# Substitutions in a minibinder against the Myosin-1 TH1 domain

The target is the TH1 domain of Myosin-1 from Coprinopsis cinerea.

Target sequence: RRRFSLLSYRRFMGDYLDISGKSSLGEEIGEACSLGREPVKFSASARLLVSKLGRSSKPSPRYIVLTPKAVYIVIVTAKDGQAMFSLERKIALVTIKSIQMSTLRDDWFTLNLGPTEEGDPVLSCYFKTEFVTHLMQLTQAGINFNIAPTIEYTKKKEKKAQIKFVKDETIPKDDVYKSHTVHVPSGEPA

Starting binder: MKFTKFLSLEYDDHEFFAFLYRSGNRYLLILYEAETGNKYTVEFEVDEDVDDDTLDDEFDFDREKGTLTKA

A model of the two together, with the target as the first chain:
Amino acid sequence: RRRFSLLSYRRFMGDYLDISGKSSLGEEIGEACSLGREPVKFSASARLLVSKLGRSSKPSPRYIVLTPKAVYIVIVTAKDGQAMFSLERKIALVTIKSIQMSTLRDDWFTLNLGPTEEGDPVLSCYFKTEFVTHLMQLTQAGINFNIAPTIEYTKKKEKKAQIKFVKDETIPKDDVYKSHTVHVPSGEPA
Amino acid sequence: MKFTKFLSLEYDDHEFFAFLYRSGNRYLLILYEAETGNKYTVEFEVDEDVDDDTLDDEFDFDREKGTLTKA
């Protein structure tokens, strides 16, 4: 059958960290976000692109949670030999102006926000397509949807930046961020 | 027309994102190809009382010619 049909759309799992089922990890993340009864639409491990003063940006592990109200970014640090879960950022869905992704088969995206002190988050998530699907549905397609060879974002202090995406046959399997460029493995079928 | 659904799907080994808008018995489908950002659109009608979740309409889609039409 060669005709296009909407019935073949992908179906997704959602709460990969099991926040609603209150797994040990999910309970910590839910508490850090102060979710209460707020329903979880999606949750997963991710990486956030972090700039340190005077240093190159690098991806750093996070957990992300998507609800009908917000995207939550949770950081885990060590304190007194124990993991400490903290809400790093809560991004109200109504503040998101656009989502940008590359034209390659990578896990990266940015959420362009209105003016903020912290700037736009740049994230990498294995379940990117699922996150985007849930986000667009929750916002009723009210945000701009952009696919391009580069993503553009605003850093702290309103500095503009961009990330280029290139195929790179020299890397074996996972995307590599270096010097404003994401290198994407060539020829890997997803 | 009012947004009803966003979908992710694969067709002919290419990934697409679909926006679906509805007004009464009329739909607008906007299709974005992930690897190019190319956009394709079609409007179509359905019988009364068709549910958004059970749409079984089929389309003739030719990516290279840039045409998307109701079958």
């Amino acid at each position: 059958r060669r005709r296009f049909s909407l019935l073949s759309y992908r179906r997704f799992m959602g709460d990969y960290l099991d926040i609603s089922g209150k797994s040990s990890l999910g309970e910590e993340i839910g508490e850090a976000c102060s979710l209460g009864r707020e329903p979880v639409k999606f949750s997963a491990s991710a990486r956030l692109l972090v700039s340190k003063l005077g240093r190159s940006s690098k991806p750093s592990p996070r957990y992300i949670v998507l609800t009908p109200k917000a995207v939550y970014i949770v950081i885990v640090t060590a304190k007194d030999g124990q993991a400490m879960f903290s809400l790093e950022r809560k991004i109200a869905l109504v503040t998101i102006k656009s989502i940008q992704m590359s034209t390659l088969r990578d896990d990266w995206f940015t959420l362009n926000l209105g003016p903020t002190e912290e700037g736009d988050p740049v994230l990498s998530c294995y379940f990117k397509t699922e996150f985007v699907t849930h986000l667009m549905q929750l916002t009723q397609a009210g945000i701009n949807f952009n696919i391009a060879p580069t993503i553009e974002y605003t850093k702290k202090k309103e500095k503009k930046a961009q990330i280029k995406f290139v195929k790179d046959e020299t890397i074996p399997k996972d995307d590599v961020y270096k010097s404003h460029t994401v290198h994407v493995p060539s020829g890997e079928p997803a | 027309m009012k947004f009803t659904k966003f979908l992710s799907l694969e067709y002919d080994d290419h990934e697409f994102f679909a926006f679906l808008y509805r007004s009464g018995n009329r739909y607008l489908l906007i299709l974005y190809e992930a690897e190019t950002g190319n956009k394709y659109t079609v409007e179509f009608e359905v019988d009364e009382d068709v549910d958004d979740d059970t749409l079984d309409d089929e389309f003739d889609f030719d990516r290279e010619k840039g045409t998307l039409t109701k079958a």

Every structure and binding effect described here is computed; none has been measured.

1. Binder Phe3, on the first strand, rests against target Gln137, Gln140 and Ala141. In what direction, if any, would F3N move binding? In neither: predicted binding stays about level, and the starting binder remains the parent sequence. Asn3 keeps Gln140 and Ala141 but leaves Gln137, which also loses its hydrogen bond to the backbone of binder Thr4. New contacts, such as binder Phe17 with target Thr129, may compensate.

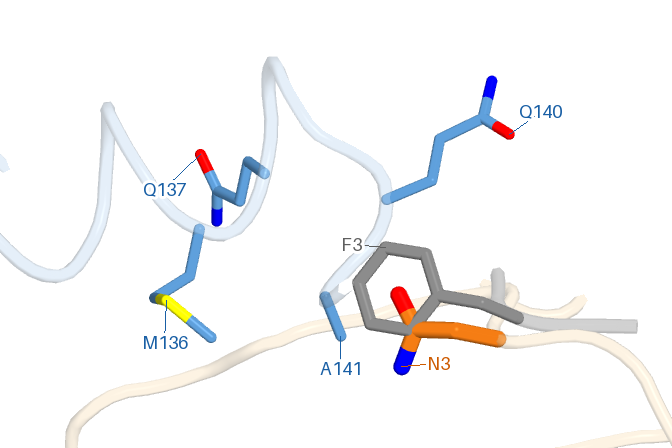
F3N, with the old side chain gray, the new one orange, and target Met136, Gln137, Gln140 and Ala141 blue. Here and below, any dashes link polar atoms that lie close in one sampled model; only those that persist from model to model count as bonds in the text.

2. If the binder carried F3L, offering those same three target residues a branched hydrocarbon, would binding get stronger? No, it is predicted to weaken sharply. Leu3 keeps the same partners as Asn3, and binder Thr4 again loses its hydrogen bond. Binder Glu10 also nears target Glu188, a possible repulsion, but the contacts do not clearly explain so large a drop.

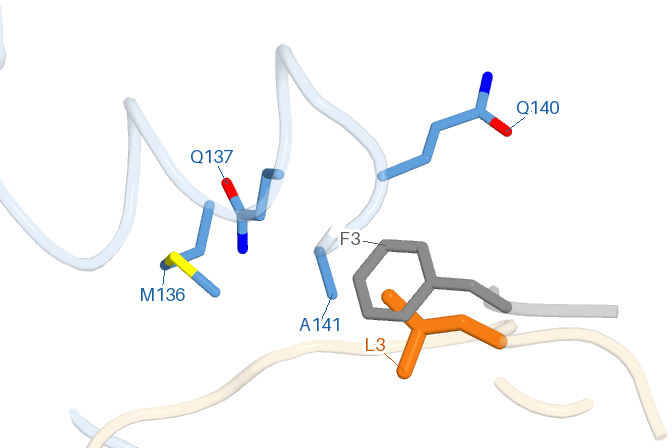
F3L beside target Met136, Gln137, Gln140 and Ala141.

3. Binder Asp57 lies in a loop that grazes target Phe4, Ser5 and Leu6. Does the F3L/D57V candidate bind more tightly than the parent sequence? No; modelled binding is far weaker. Val57 stays peripheral, while binder Leu3 and Thr4 lose their links to target Gln137. Since F3L alone fares similarly, the leucine is the likelier cause.

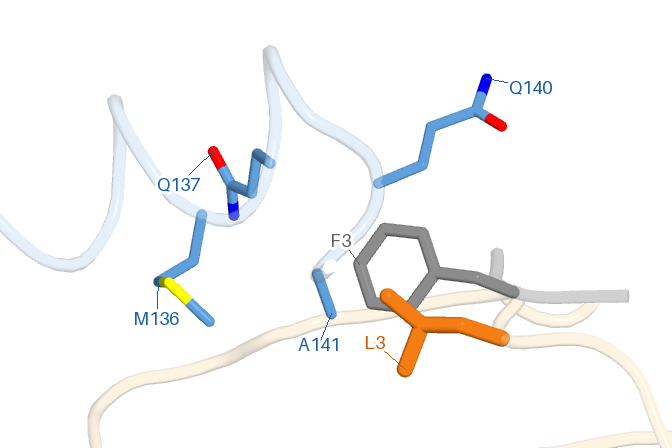
F3L from the F3L/D57V candidate, with target Met136, Gln137, Gln140 and Ala141.

4. F3Q/T36L replaces the same ring along with binder Thr36, a loop residue just within reach of target Thr103. Does this candidate outperform the parent sequence? It is predicted to fall far short. The binder cannot be placed reliably on the target, so there are no contacts to interpret, and neither substitution can be singled out.

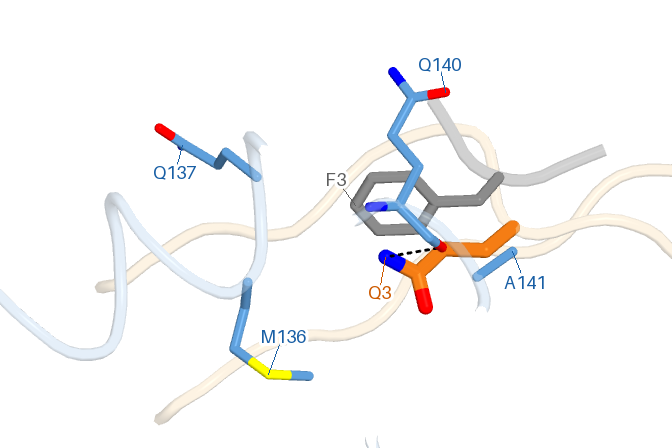
F3Q near target Met136, Gln137, Gln140 and Ala141.

5. Binder Glu35, in a loop, forms a salt bridge with target Arg105. Which way, if any, would E35D move binding? Upward, by prediction, and this candidate becomes the parent sequence. Asp35 keeps the bridge, and no other contact changes. Perhaps the shorter acid gives up less freedom of movement when it pairs with the arginine.

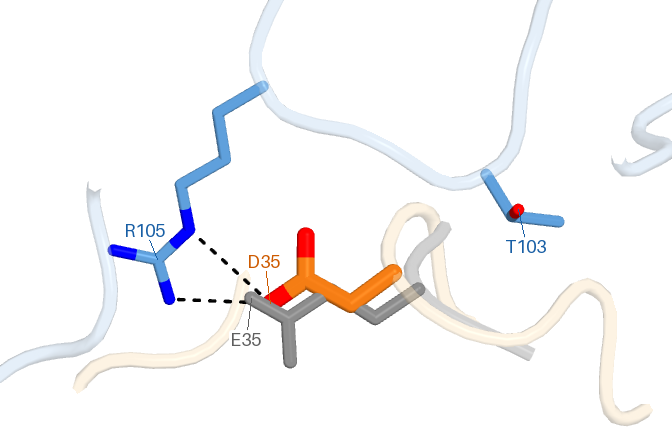
E35D with target Thr103 and Arg105.

6. With Asp35 in place, binder Phe3 still meets target Gln137, Gln140 and Ala141. Would F3L now strengthen binding? No, computed binding again weakens greatly. Leu3 holds only Ala141, binder Thr4 loses its hydrogen bond, and binder Phe6 leaves target Val132 and Phe145. Leucine may seat this end of the strand less well than a flat ring does.

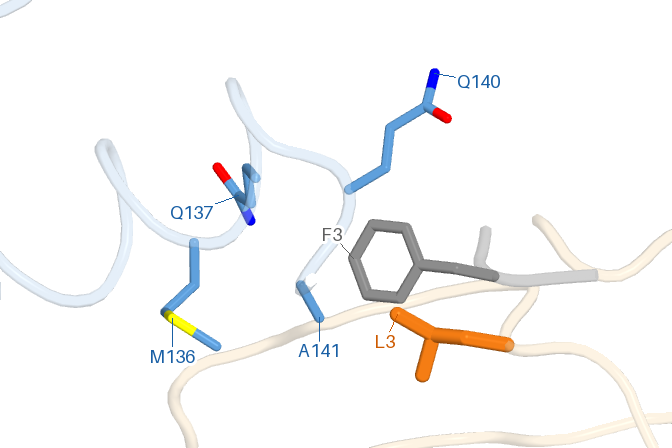
F3L in the Asp35 binder, with target Met136, Gln137, Gln140 and Ala141.

7. Binder Ser8, on the first strand, pairs backbone to backbone with target Arg10 and touches target Phe12. Does the S8K candidate bind more tightly than the parent sequence? No, predicted binding is essentially unchanged, so serine stays. Lys8 has a backbone hydrogen bond to Arg10 and trades Phe12 for target Thr129. Binder Glu15 gains a salt bridge to target Arg105 while binder Leu7 leaves target Leu6 and Tyr9, so gains and losses plausibly cancel.

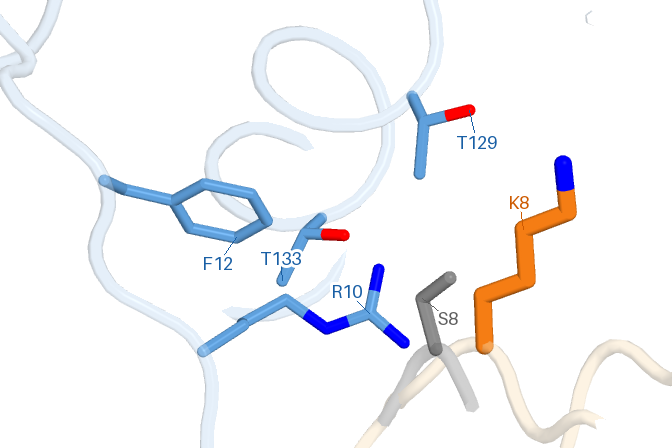
S8K among target Arg10, Phe12, Thr129 and Thr133.

8. Binder Lys5 skims target Gln137, while binder Phe59, on the fifth strand, lies against target Phe4 and pairs with its backbone. Is it fair to say that K5L/F59Y outperforms the parent sequence? No; in the model it underperforms badly. Both positions keep their contacts, and binder Glu10 gains a salt bridge to target Arg10, but binder Phe3, Ser8 and Leu20 lose target Gln137, Phe12 and Leu6, respectively. These scattered losses may be the cost, though neither substitution is tested alone.

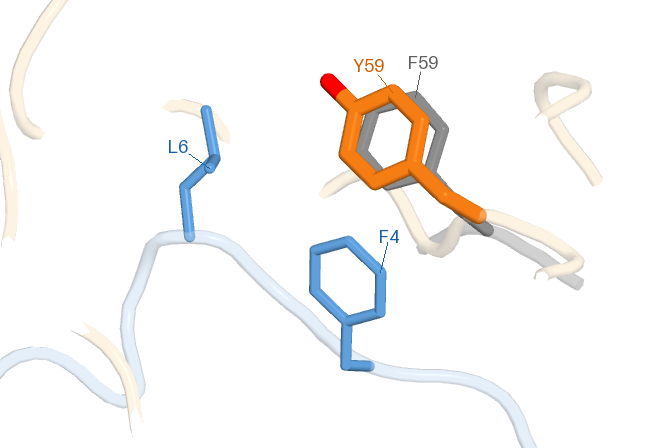
F59Y beside target Phe4 and Leu6.

9. Binder Tyr11 hydrogen-bonds to the backbone of target Arg2 and leans on target Arg3 and Phe4; its loop neighbor Asp12 has no steady partner. In what direction would Y11F/D12Q move binding? In neither, by prediction, and the pair is set aside. Phe11 loses the hydrogen bond but touches all three residues, while Gln12 brushes target Arg1 and Arg2. The tyrosine hydroxyl appears dispensable.

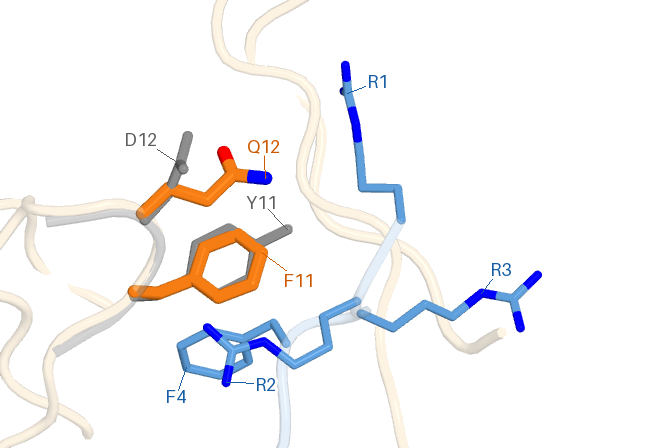
Y11F/D12Q along target Arg1, Arg2, Arg3 and Phe4.

10. Binder Phe6 contacts target Val132, Thr133, Met136 and Phe145, with a backbone hydrogen bond to Gln137, and binder Phe61 touches target Phe4. If the binder carried F6A/F61I, would binding get stronger? Yes, it is predicted to get much stronger, and both substitutions enter the parent sequence. Ala6 keeps the hydrogen bond and sits against Met136 and Gln137, while Ile61 retains Phe4. Binder Phe17 now reaches Val132, and binder Leu68 reaches Phe4. Smaller side chains may let their neighbors settle onto the target, but the credit belongs to the pair.

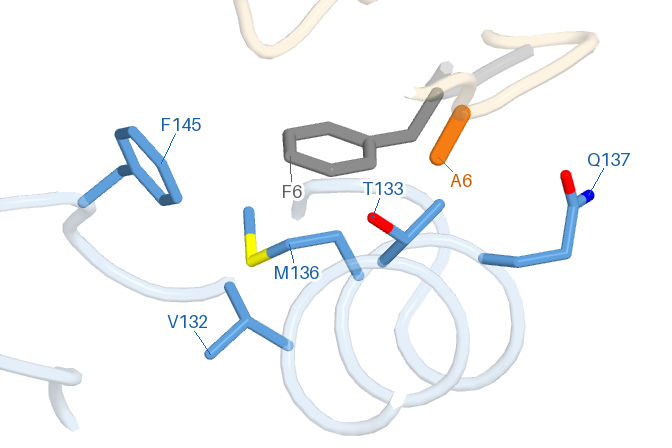
F6A facing target Val132, Thr133, Met136, Gln137 and Phe145.

11. Binder Tyr11 now lies against target Arg2, Arg3 and Phe4, still hydrogen-bonded to the Arg2 backbone. Does the Y11I candidate bind more tightly than the parent sequence? Yes, slightly, in the prediction, and it is carried forward. Ile11 touches only Arg2 and Phe4, but binder Ile61 gains a backbone pairing with Arg2, and binder Asp12 and Asp60 meet target Arg2 and Arg1, respectively. The compact side chain may give the target's first residues room to align with the binder's fifth strand.

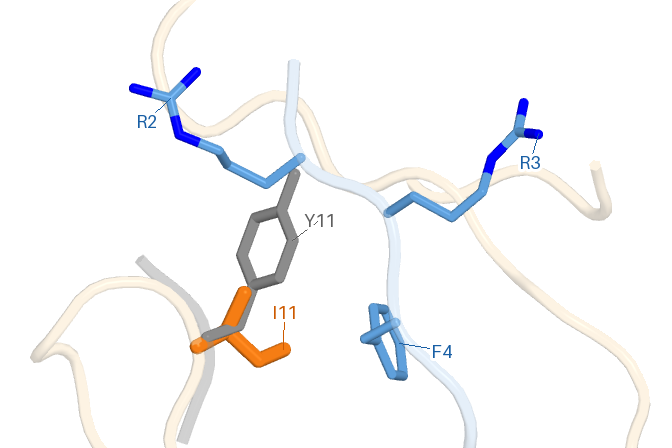
Y11I with target Arg2, Arg3 and Phe4.

12. Binder Tyr32, on the third strand, meets target Phe145. Can we say that Y32F outperforms the parent sequence? We cannot; computed binding is on par, and tyrosine is retained. Phe32 makes the same contact, suggesting that the ring matters more than its hydroxyl.

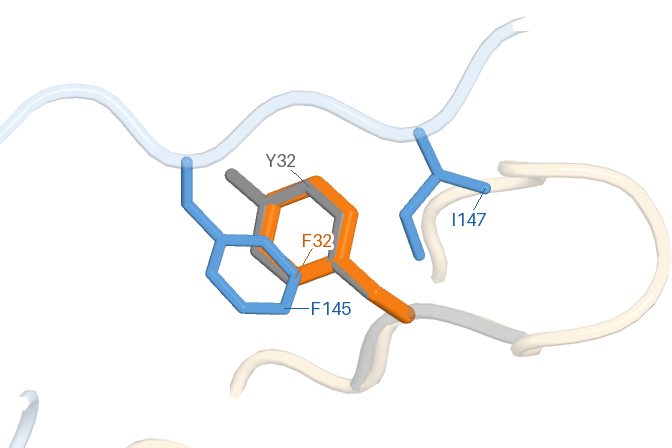
Y32F near target Phe145 and Ile147.

13. Binder Phe3 still spans target Gln137, Gln140 and Ala141, while binder Gly37, on the fourth strand, scarcely reaches target Thr103 and Ile147. Where would F3H/G37I take binding? Predicted binding stays put, as does the parent sequence. His3 keeps all three partners, and Ile37 remains marginal. Histidine's flat ring may stand in for phenylalanine's, though it is not tested alone.

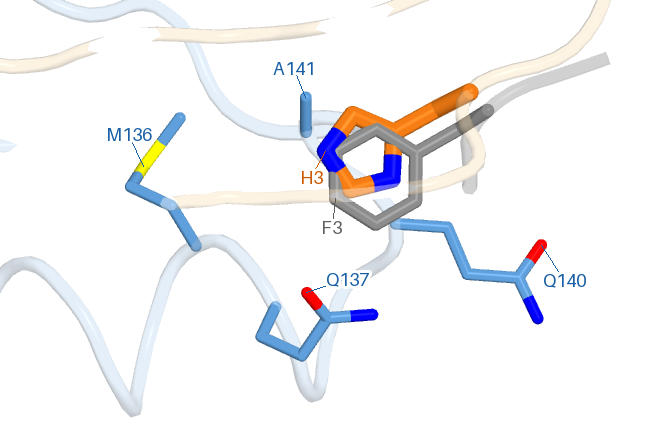
F3H beside target Met136, Gln137, Gln140 and Ala141.

14. If the current parent sequence carried F3N, replacing the ring at that same patch, would binding get stronger? No, it is expected to weaken. As before, Asn3 keeps target Gln140 and Ala141, while target Gln137 loses both this contact and its bond to binder Thr4. The same substitution is neutral in the starting binder, so the ring may matter more once nearby binder Phe6 has become alanine.

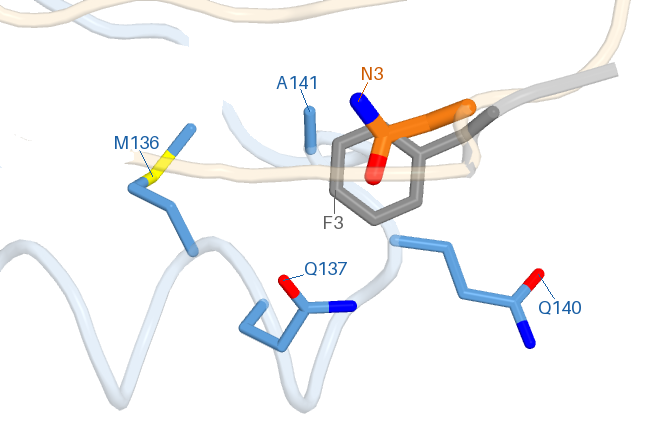
F3N in the Ala6 binder, with target Met136, Gln137, Gln140 and Ala141.

15. Binder Tyr21, on the second strand, lightly touches target Ala141, and binder Glu58, in a loop, lies against target Arg3. Does Y21F/E58I bind more tightly than the parent sequence? No; predicted binding is far weaker, with no dependable arrangement of the complex. Removing an acid beside the target's run of arginines could be costly, but the two effects cannot be separated.

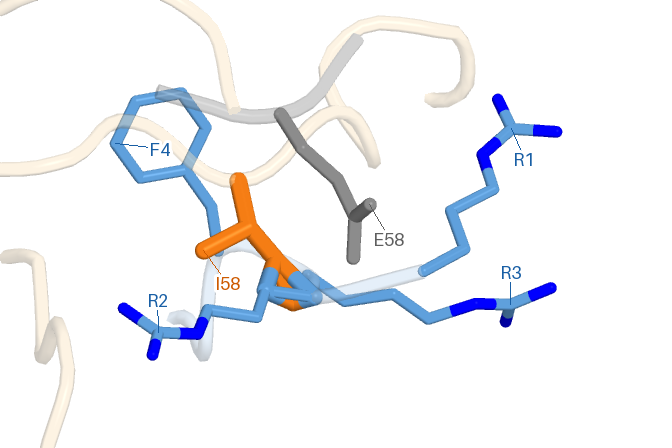
E58I, with the old binder laid onto the new pose, near target Arg1, Arg2, Arg3 and Phe4.

The best of the series carries F6A/Y11I/E35D/F61I. It is predicted to bind far better than the starting binder, and its interface is modelled with confidence.

Final binder: MKFTKALSLEIDDHEFFAFLYRSGNRYLLILYEADTGNKYTVEFEVDEDVDDDTLDDEFDIDREKGTLTKA

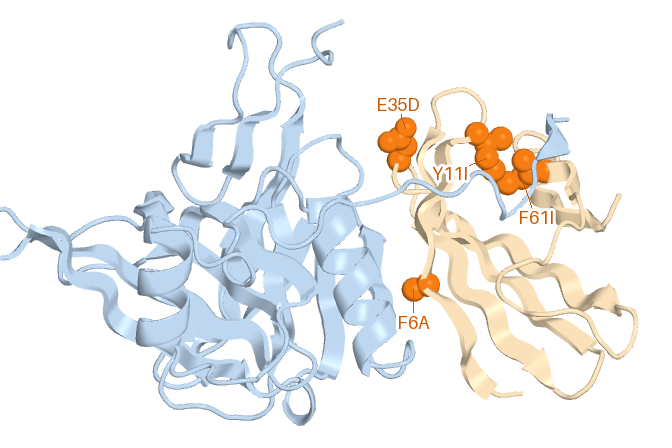
The final complex, with the target pale blue, the binder pale orange, and side chains that differ from the start as orange spheres.

What, then, does this target want from a binder? The predictions favor backbone pairing backed by hydrophobic side chains. Binder Ser8, Phe59 and Ile61 pair with target Arg10, Phe4 and Arg2, respectively. Binder Leu9, Ile11, Leu31, Phe59, Ile61 and Leu68 gather around target Phe4, while binder Leu7, Leu20 and Leu29 cover target Leu6. The rings of binder Phe17, Phe19 and Tyr32 meet target Phe145.

They also favor a flat ring at binder position 3, with Thr4 bonded to target Gln137; alanine at 6 together with isoleucine at 61; and, slightly, isoleucine at 11. Acids face the arginines: binder Asp12, Glu15 and Asp60 bridge to target Arg2, Arg10 and Arg3, and aspartate at binder position 35 is preferred over glutamate opposite target Arg105.

The predictions argue against leucine at binder position 3, against asparagine there in the final design, and against the pairs F3Q/T36L, K5L/F59Y and Y21F/E58I.